A binder for this site on a DUF4142 domain-containing protein from Comamonadaceae has to suit two kinds of surface at once: an oily stretch near the start of the chain, and helices where nonpolar side chains lie among charged and polar ones. Burying nonpolar surface generally helps, but burying a polar group without a partner carries a cost.

Target sequence: MQKTFIALALFTATGLAFAAVDKADQKFMEKAAGGNMAEVEVGKMVEGKAQDASVKAFGSTLVKDHSAANDELKALASSKGVTLPSSLPRDEQKKVDKLNKSKHFEKDFVKDSVKDHKKDIKEFEKASKDAKDPDVKAWATKTLPTLQAHLQTAEGLEKDVKGK

Starting nanobody: QVQLQESGGGSVQAGGSLTLSCAASGYTGLVIVMGWFRQAPGKENEGVAAINYDGSRITYADSVKGRFTISRDNAKDTVYLRMNSLKPEDTAIYYCASLILSVTTLRKEVYWGQGTQVTVSS

Numbering is sequential along each chain, with no antibody scheme applied. Every substitution is made in the nanobody, on the running best. All structures and outcomes here are computational estimates, and none has been measured.

Quick sanity check on tyrosine in place of Thr59: predicted gain, loss, or wash?

Result: Wash, so the starting design remains the running best. In CDR2, Thr59 rests against target Leu10 and hydrogen-bonds to target Thr14. Tyrosine touches both but gives up the bond, while binder Ala50 loses target Thr14 and binder Leu99 loses target Leu16. The larger ring may simply offset these losses.

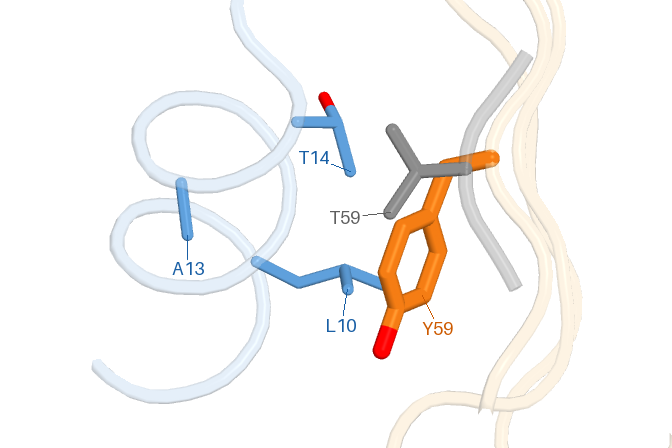
Tyrosine in place of Thr59 near target Leu10, Ala13 and Thr14, with the old side chain gray, the new one orange and target residues blue. The close-ups each come from a single predicted structure, whose polar contacts are dashed; only those that persist from model to model count as bonds in the text.

With arginine in place of Leu99 and glutamine in place of Leu106, is the predicted effect on affinity positive, negative, or null?

Result: Positive, and both CDR3 substitutions are carried forward. Arg99 keeps the leucine's contact with target Phe11 but drops target Leu16. Gln106 still lies against target Ala75 and Ser78, and its amide adds a hydrogen bond to the serine that leucine cannot make. The pose also shifts: the backbone of binder Gly29 bonds to target Lys142, binder Phe37 trades target Ile6, Ala7 and Leu10 for Leu8, and binder Asn45 reaches target Phe5. Neither substitution can be credited alone.

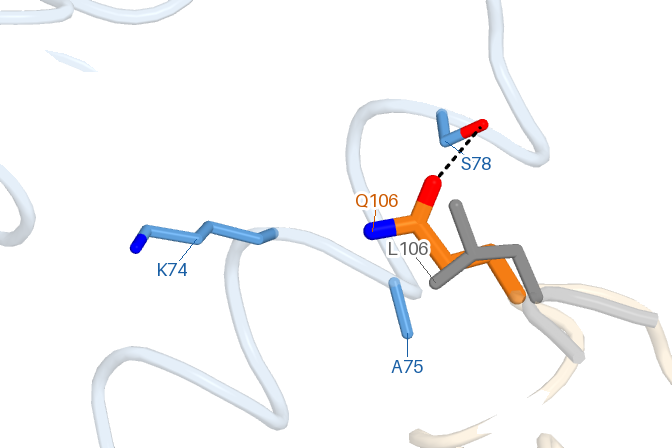
Glutamine in place of Leu106, with target Lys74, Ala75 and Ser78.

Is a variant with leucine in place of Ala50 and glycine in place of Leu101 predicted to lose affinity?

Result: Yes, a great deal, and the pair is discarded. Ala50 in CDR2 sits against target Leu10 and Phe11, and Leu101 in CDR3 covers target Ala75 and Leu76. The variant has no reliable pose. Leucine may crowd the first patch, or glycine may leave the second bare.

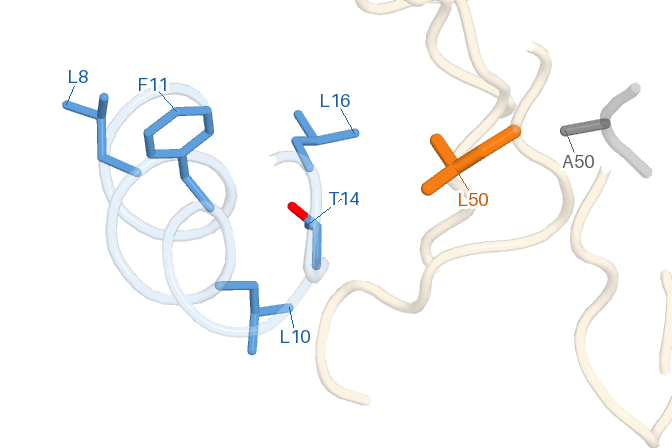
Leucine in place of Ala50, with target Leu8, Leu10, Phe11, Thr14 and Leu16.

Does arginine in place of Met34 improve predicted recognition of the target?

Result: Yes, recognition improves, and Arg34 joins the running best. In CDR1, the methionine only grazes target Phe11, and the arginine makes no lasting contact with the target. This step isolates the substitution, but the contacts do not explain the gain.

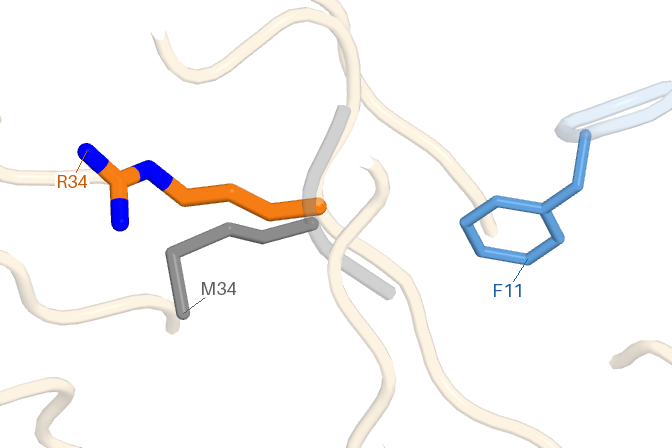
Arginine in place of Met34, with target Phe11.

True or false: with isoleucine in place of Leu30 and leucine in place of Ile32, the nanobody is predicted to outperform the running best.

Result: False, the two roughly tie, and the running best stands. In CDR1, Leu30 touches target Ala138, Trp139 and Lys142, whereas Ile30 keeps Trp139 and exchanges the others for Glu72. Position 32 meets target Asp135 either way. These isomers differ only in branching and seem to cover the surface comparably.

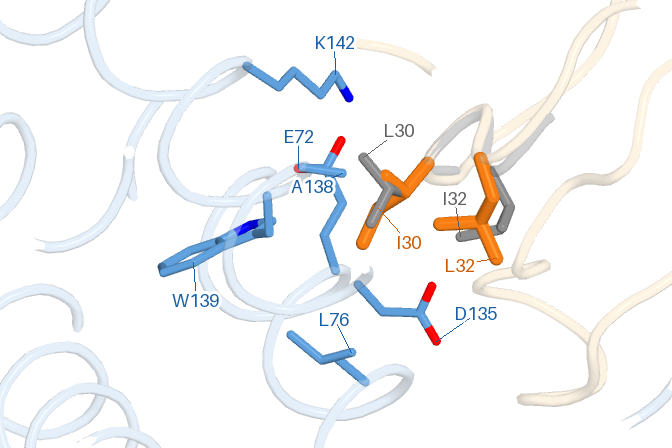
Isoleucine in place of Leu30 and leucine in place of Ile32, with target Glu72, Asp135, Ala138, Trp139 and Lys142.

How about isoleucine in place of Val31 with leucine in place of Ile32: predicted gain, loss, or wash?

Result: Wash, and neither is kept. Position 31 in CDR1 has no persistent target contact with either side chain, so the added carbon probably has nothing to bury against. Position 32 stays on target Asp135.

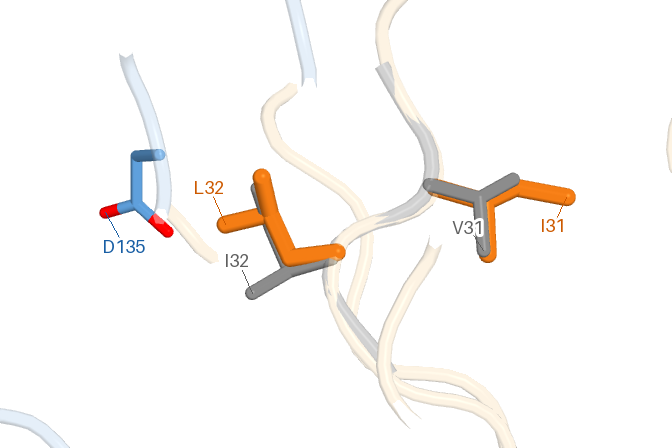
Isoleucine in place of Val31 and leucine in place of Ile32, with target Asp135.

With threonine in place of Ser102 and isoleucine in place of Gln106, is the predicted effect on affinity positive, negative, or null?

Result: Strongly negative, so both CDR3 substitutions are dropped. Position 102 just brushes target Ala75 before and after. Ile106 retains Ala75 but loses target Ser78, both the packing and the hydrogen bond. Losing that polar partner is a plausible cause, though the threonine may contribute.

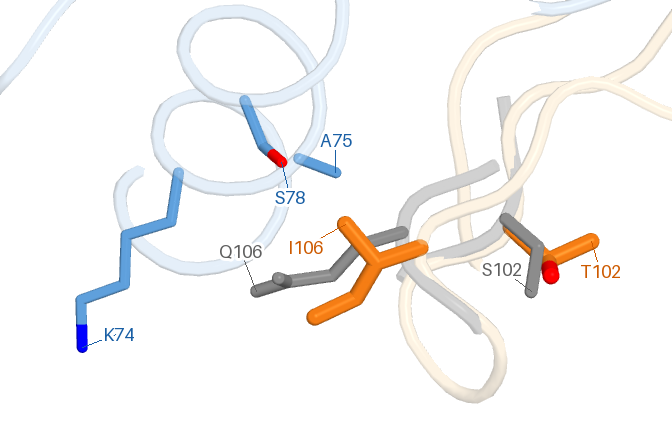
Threonine in place of Ser102 and isoleucine in place of Gln106, with target Lys74, Ala75 and Ser78.

Is a variant with isoleucine in place of Val110 predicted to lose affinity?

Result: No, predicted affinity is about the same, and valine stays for now. Both side chains lie against target Phe11 from CDR3. The aromatic ring appears to accept either branched hydrocarbon.

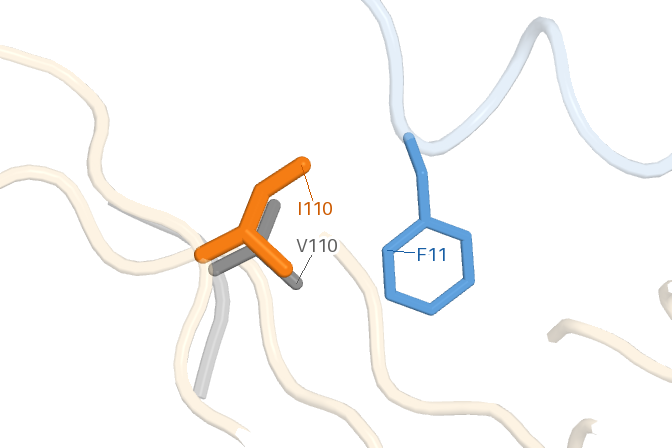
Isoleucine in place of Val110, with target Phe11.

Do arginine in place of Gly35 and tyrosine in place of Leu101 improve predicted recognition?

Result: No, recognition worsens sharply, and neither is kept. Gly35 in CDR1 has no steady partner on the target, while Leu101 covers target Ala75 and Leu76. No dependable pose emerges for the variant. Arginine may not fit where there was no side chain, or the rigid ring may suit that small patch poorly. Both replacements of Leu101 so far have come with a second substitution, so its importance remains an inference.

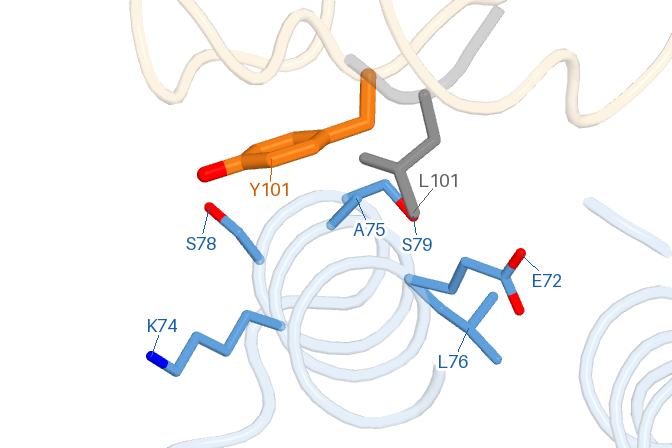
Tyrosine in place of Leu101, with target Glu72, Ala75, Leu76 and Ser79.

True or false: a variant with serine in place of Gly29, histidine in place of Arg34, leucine in place of Gly35 and threonine in place of Arg99 is predicted to outperform the running best.

Result: False, it falls far short and is set aside. In the running best, the Gly29 backbone bonds to target Lys142, and Arg99 both lies against target Phe11 and bonds to its backbone. Arg34 and Gly35 make no stable target contact. The variant cannot be placed with confidence. Threonine may be too short to stand in for Arg99, and the added side chains may disturb CDR1, but the effects cannot be separated.

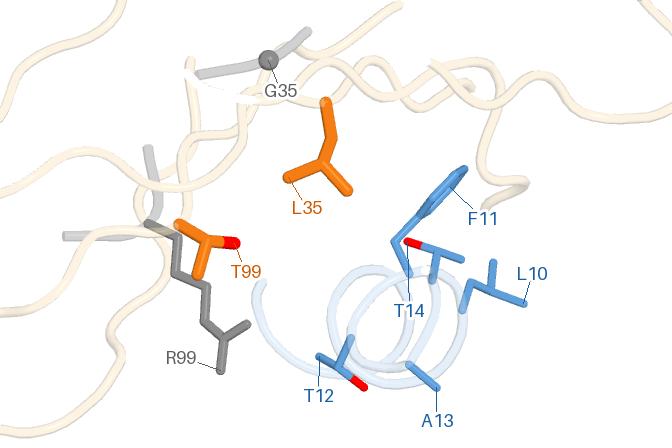
Threonine in place of Arg99 and leucine in place of Gly35, with target Leu10, Phe11 and Thr12.

Quick check on lysine in place of Arg34 with threonine in place of Tyr53: predicted gain, loss, or wash?

Result: A large loss, leaving the running best unchanged. Tyr53 in CDR2 spans target Ala138, Thr141 and Lys142, while the smaller threonine reaches only Ala138. Lys34 keeps the positive charge and skims target Phe11, which arginine does not steadily touch. Lost coverage of the helix is a likely cause, but position 34 has already mattered without clear contacts.

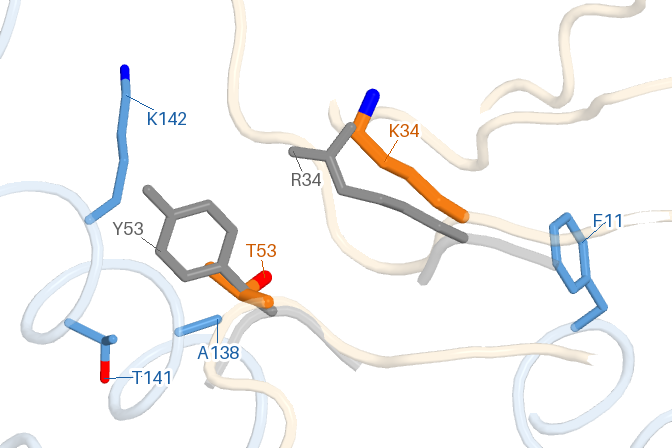
Threonine in place of Tyr53 and lysine in place of Arg34, with target Phe11, Ala138, Thr141 and Lys142.

Is the predicted effect of leucine in place of Ile32, on its own, positive, negative, or null?

Result: Null, and isoleucine remains. Both side chains touch target Asp135, and neither can hydrogen-bond to its carboxylate, which may be why the swap matters so little.

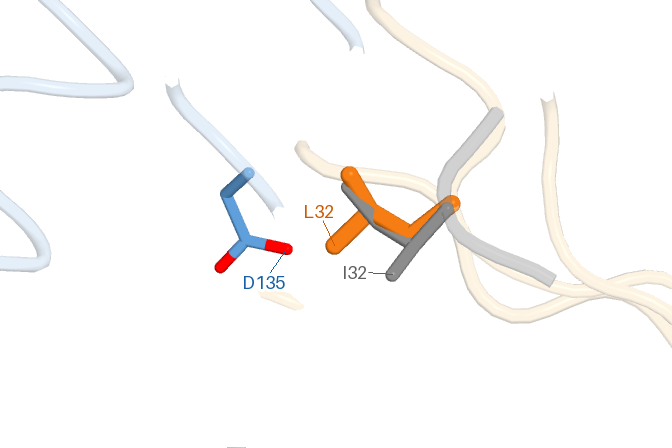
Leucine in place of Ile32, with target Asp135.

Is affinity predicted to fall with isoleucine in place of Leu30, leucine in place of Ile32, glycine in place of Asn52 and isoleucine in place of Val110?

Result: No, predicted affinity rises, and all four are carried forward. Ile30 keeps target Ala138 and Trp139 and trades Lys142 for Glu72. Leu32 stays on target Asp135, and Ile110 on target Phe11. Position 52 in CDR2 has no steady contact before or after, but nearby binder Asp54 now reaches target Lys137. Glycine may let the loop settle closer. The other three substitutions were neutral earlier, which points toward Gly52, though it is never tested alone and the combination may be what counts.

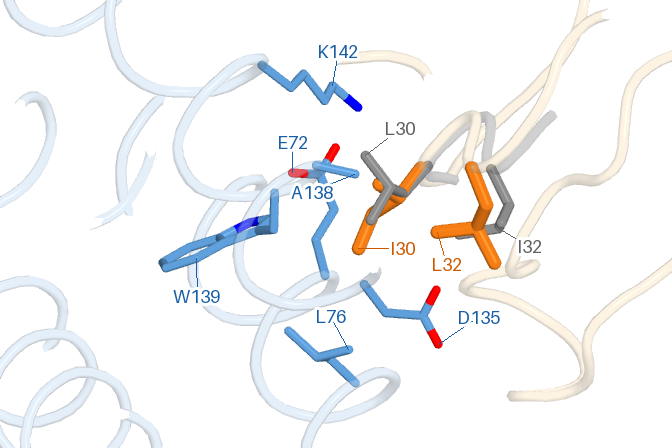
Isoleucine in place of Leu30 and leucine in place of Ile32, with target Glu72, Asp135, Ala138, Trp139 and Lys142.

Do phenylalanine in place of Asp54 and leucine in place of Arg57 improve predicted recognition?

Result: No, recognition is much worse, and both CDR2 substitutions are rejected. Asp54 touches target Thr141 and forms a salt bridge with target Lys137, while Arg57 leans on target Pro134. The variant yields no trustworthy pose. Phenylalanine cannot pair with the lysine's charge, which may explain part of the loss, although Leu57 could share the blame.

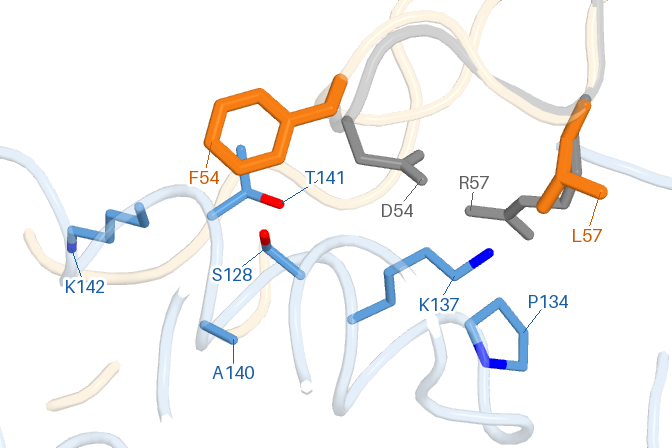
Phenylalanine in place of Asp54 and leucine in place of Arg57, laid onto the earlier design's pose, with target Pro134, Lys137 and Thr141.

True or false: with leucine in place of Gly29 and glycine in place of Ser98, the nanobody is predicted to outperform the running best.

Result: False, it does far worse and is not kept. Gly29 bonds to target Lys142 through its backbone, and Ser98 in CDR3 only lightly meets target Phe11. The variant's pose is too uncertain to read. A side chain at 29, whether leucine or the earlier serine, may disfavor the backbone shape that bond needs, but neither is tried alone, and Gly98 could loosen CDR3.

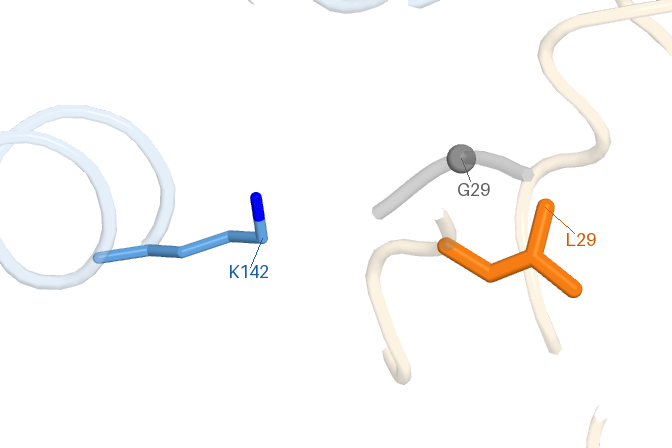
Leucine in place of Gly29, with target Lys142.

The overall best design carries Ile30, Leu32, Arg34, Gly52, Arg99, Gln106 and Ile110. It has a confidently modelled interface and is predicted to bind far better than the starting nanobody.

Final sequence: QVQLQESGGGSVQAGGSLTLSCAASGYTGIVLVRGWFRQAPGKENEGVAAIGYDGSRITYADSVKGRFTISRDNAKDTVYLRMNSLKPEDTAIYYCASRILSVTTQRKEIYWGQGTQVTVSS

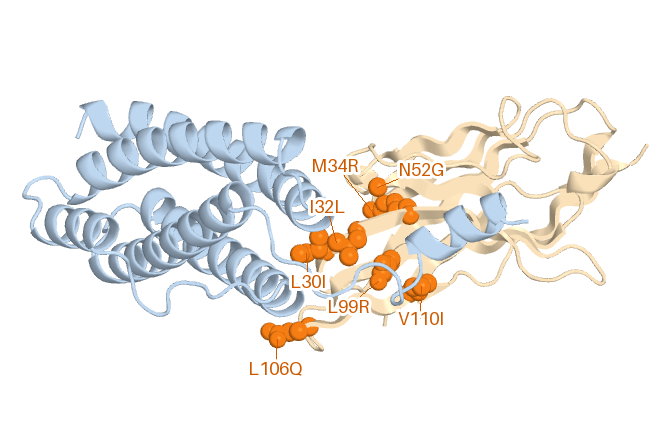
The whole final complex, with the target pale blue, the binder pale orange and side chains that differ from the start as orange spheres.

The predictions favor a largely nonpolar surround for target Phe11, supplied by binder Val33, Phe37, a small Ala50, Ala97 and valine or isoleucine at 110. Binder Arg99 also lies against that ring and, in the final model, bonds to the backbone of target Thr12. On the helix bearing target Ala75, Leu76 and Ser78, they favor leucine at binder position 101 and a hydrogen-bonding glutamine at 106.

Along the helix from target Pro134 to Lys142, the favored binder has glycine at 29, leucine or isoleucine at 30 and 32, a broad aromatic at 53 and an acid at 54 facing target Lys137. Binder Lys108 pairs with target Asp135, though it also sits near the like charge of target Lys80. Arg34 and possibly Gly52 help without steady contacts.

The predictions argue against adding bulk at binder positions 29, 35 and 50, shrinking Tyr53 or Arg99, replacing Leu101, and making Asp54, Arg57 or Gln106 nonpolar. Each of these warnings comes from combined substitutions, so none is established for a single position.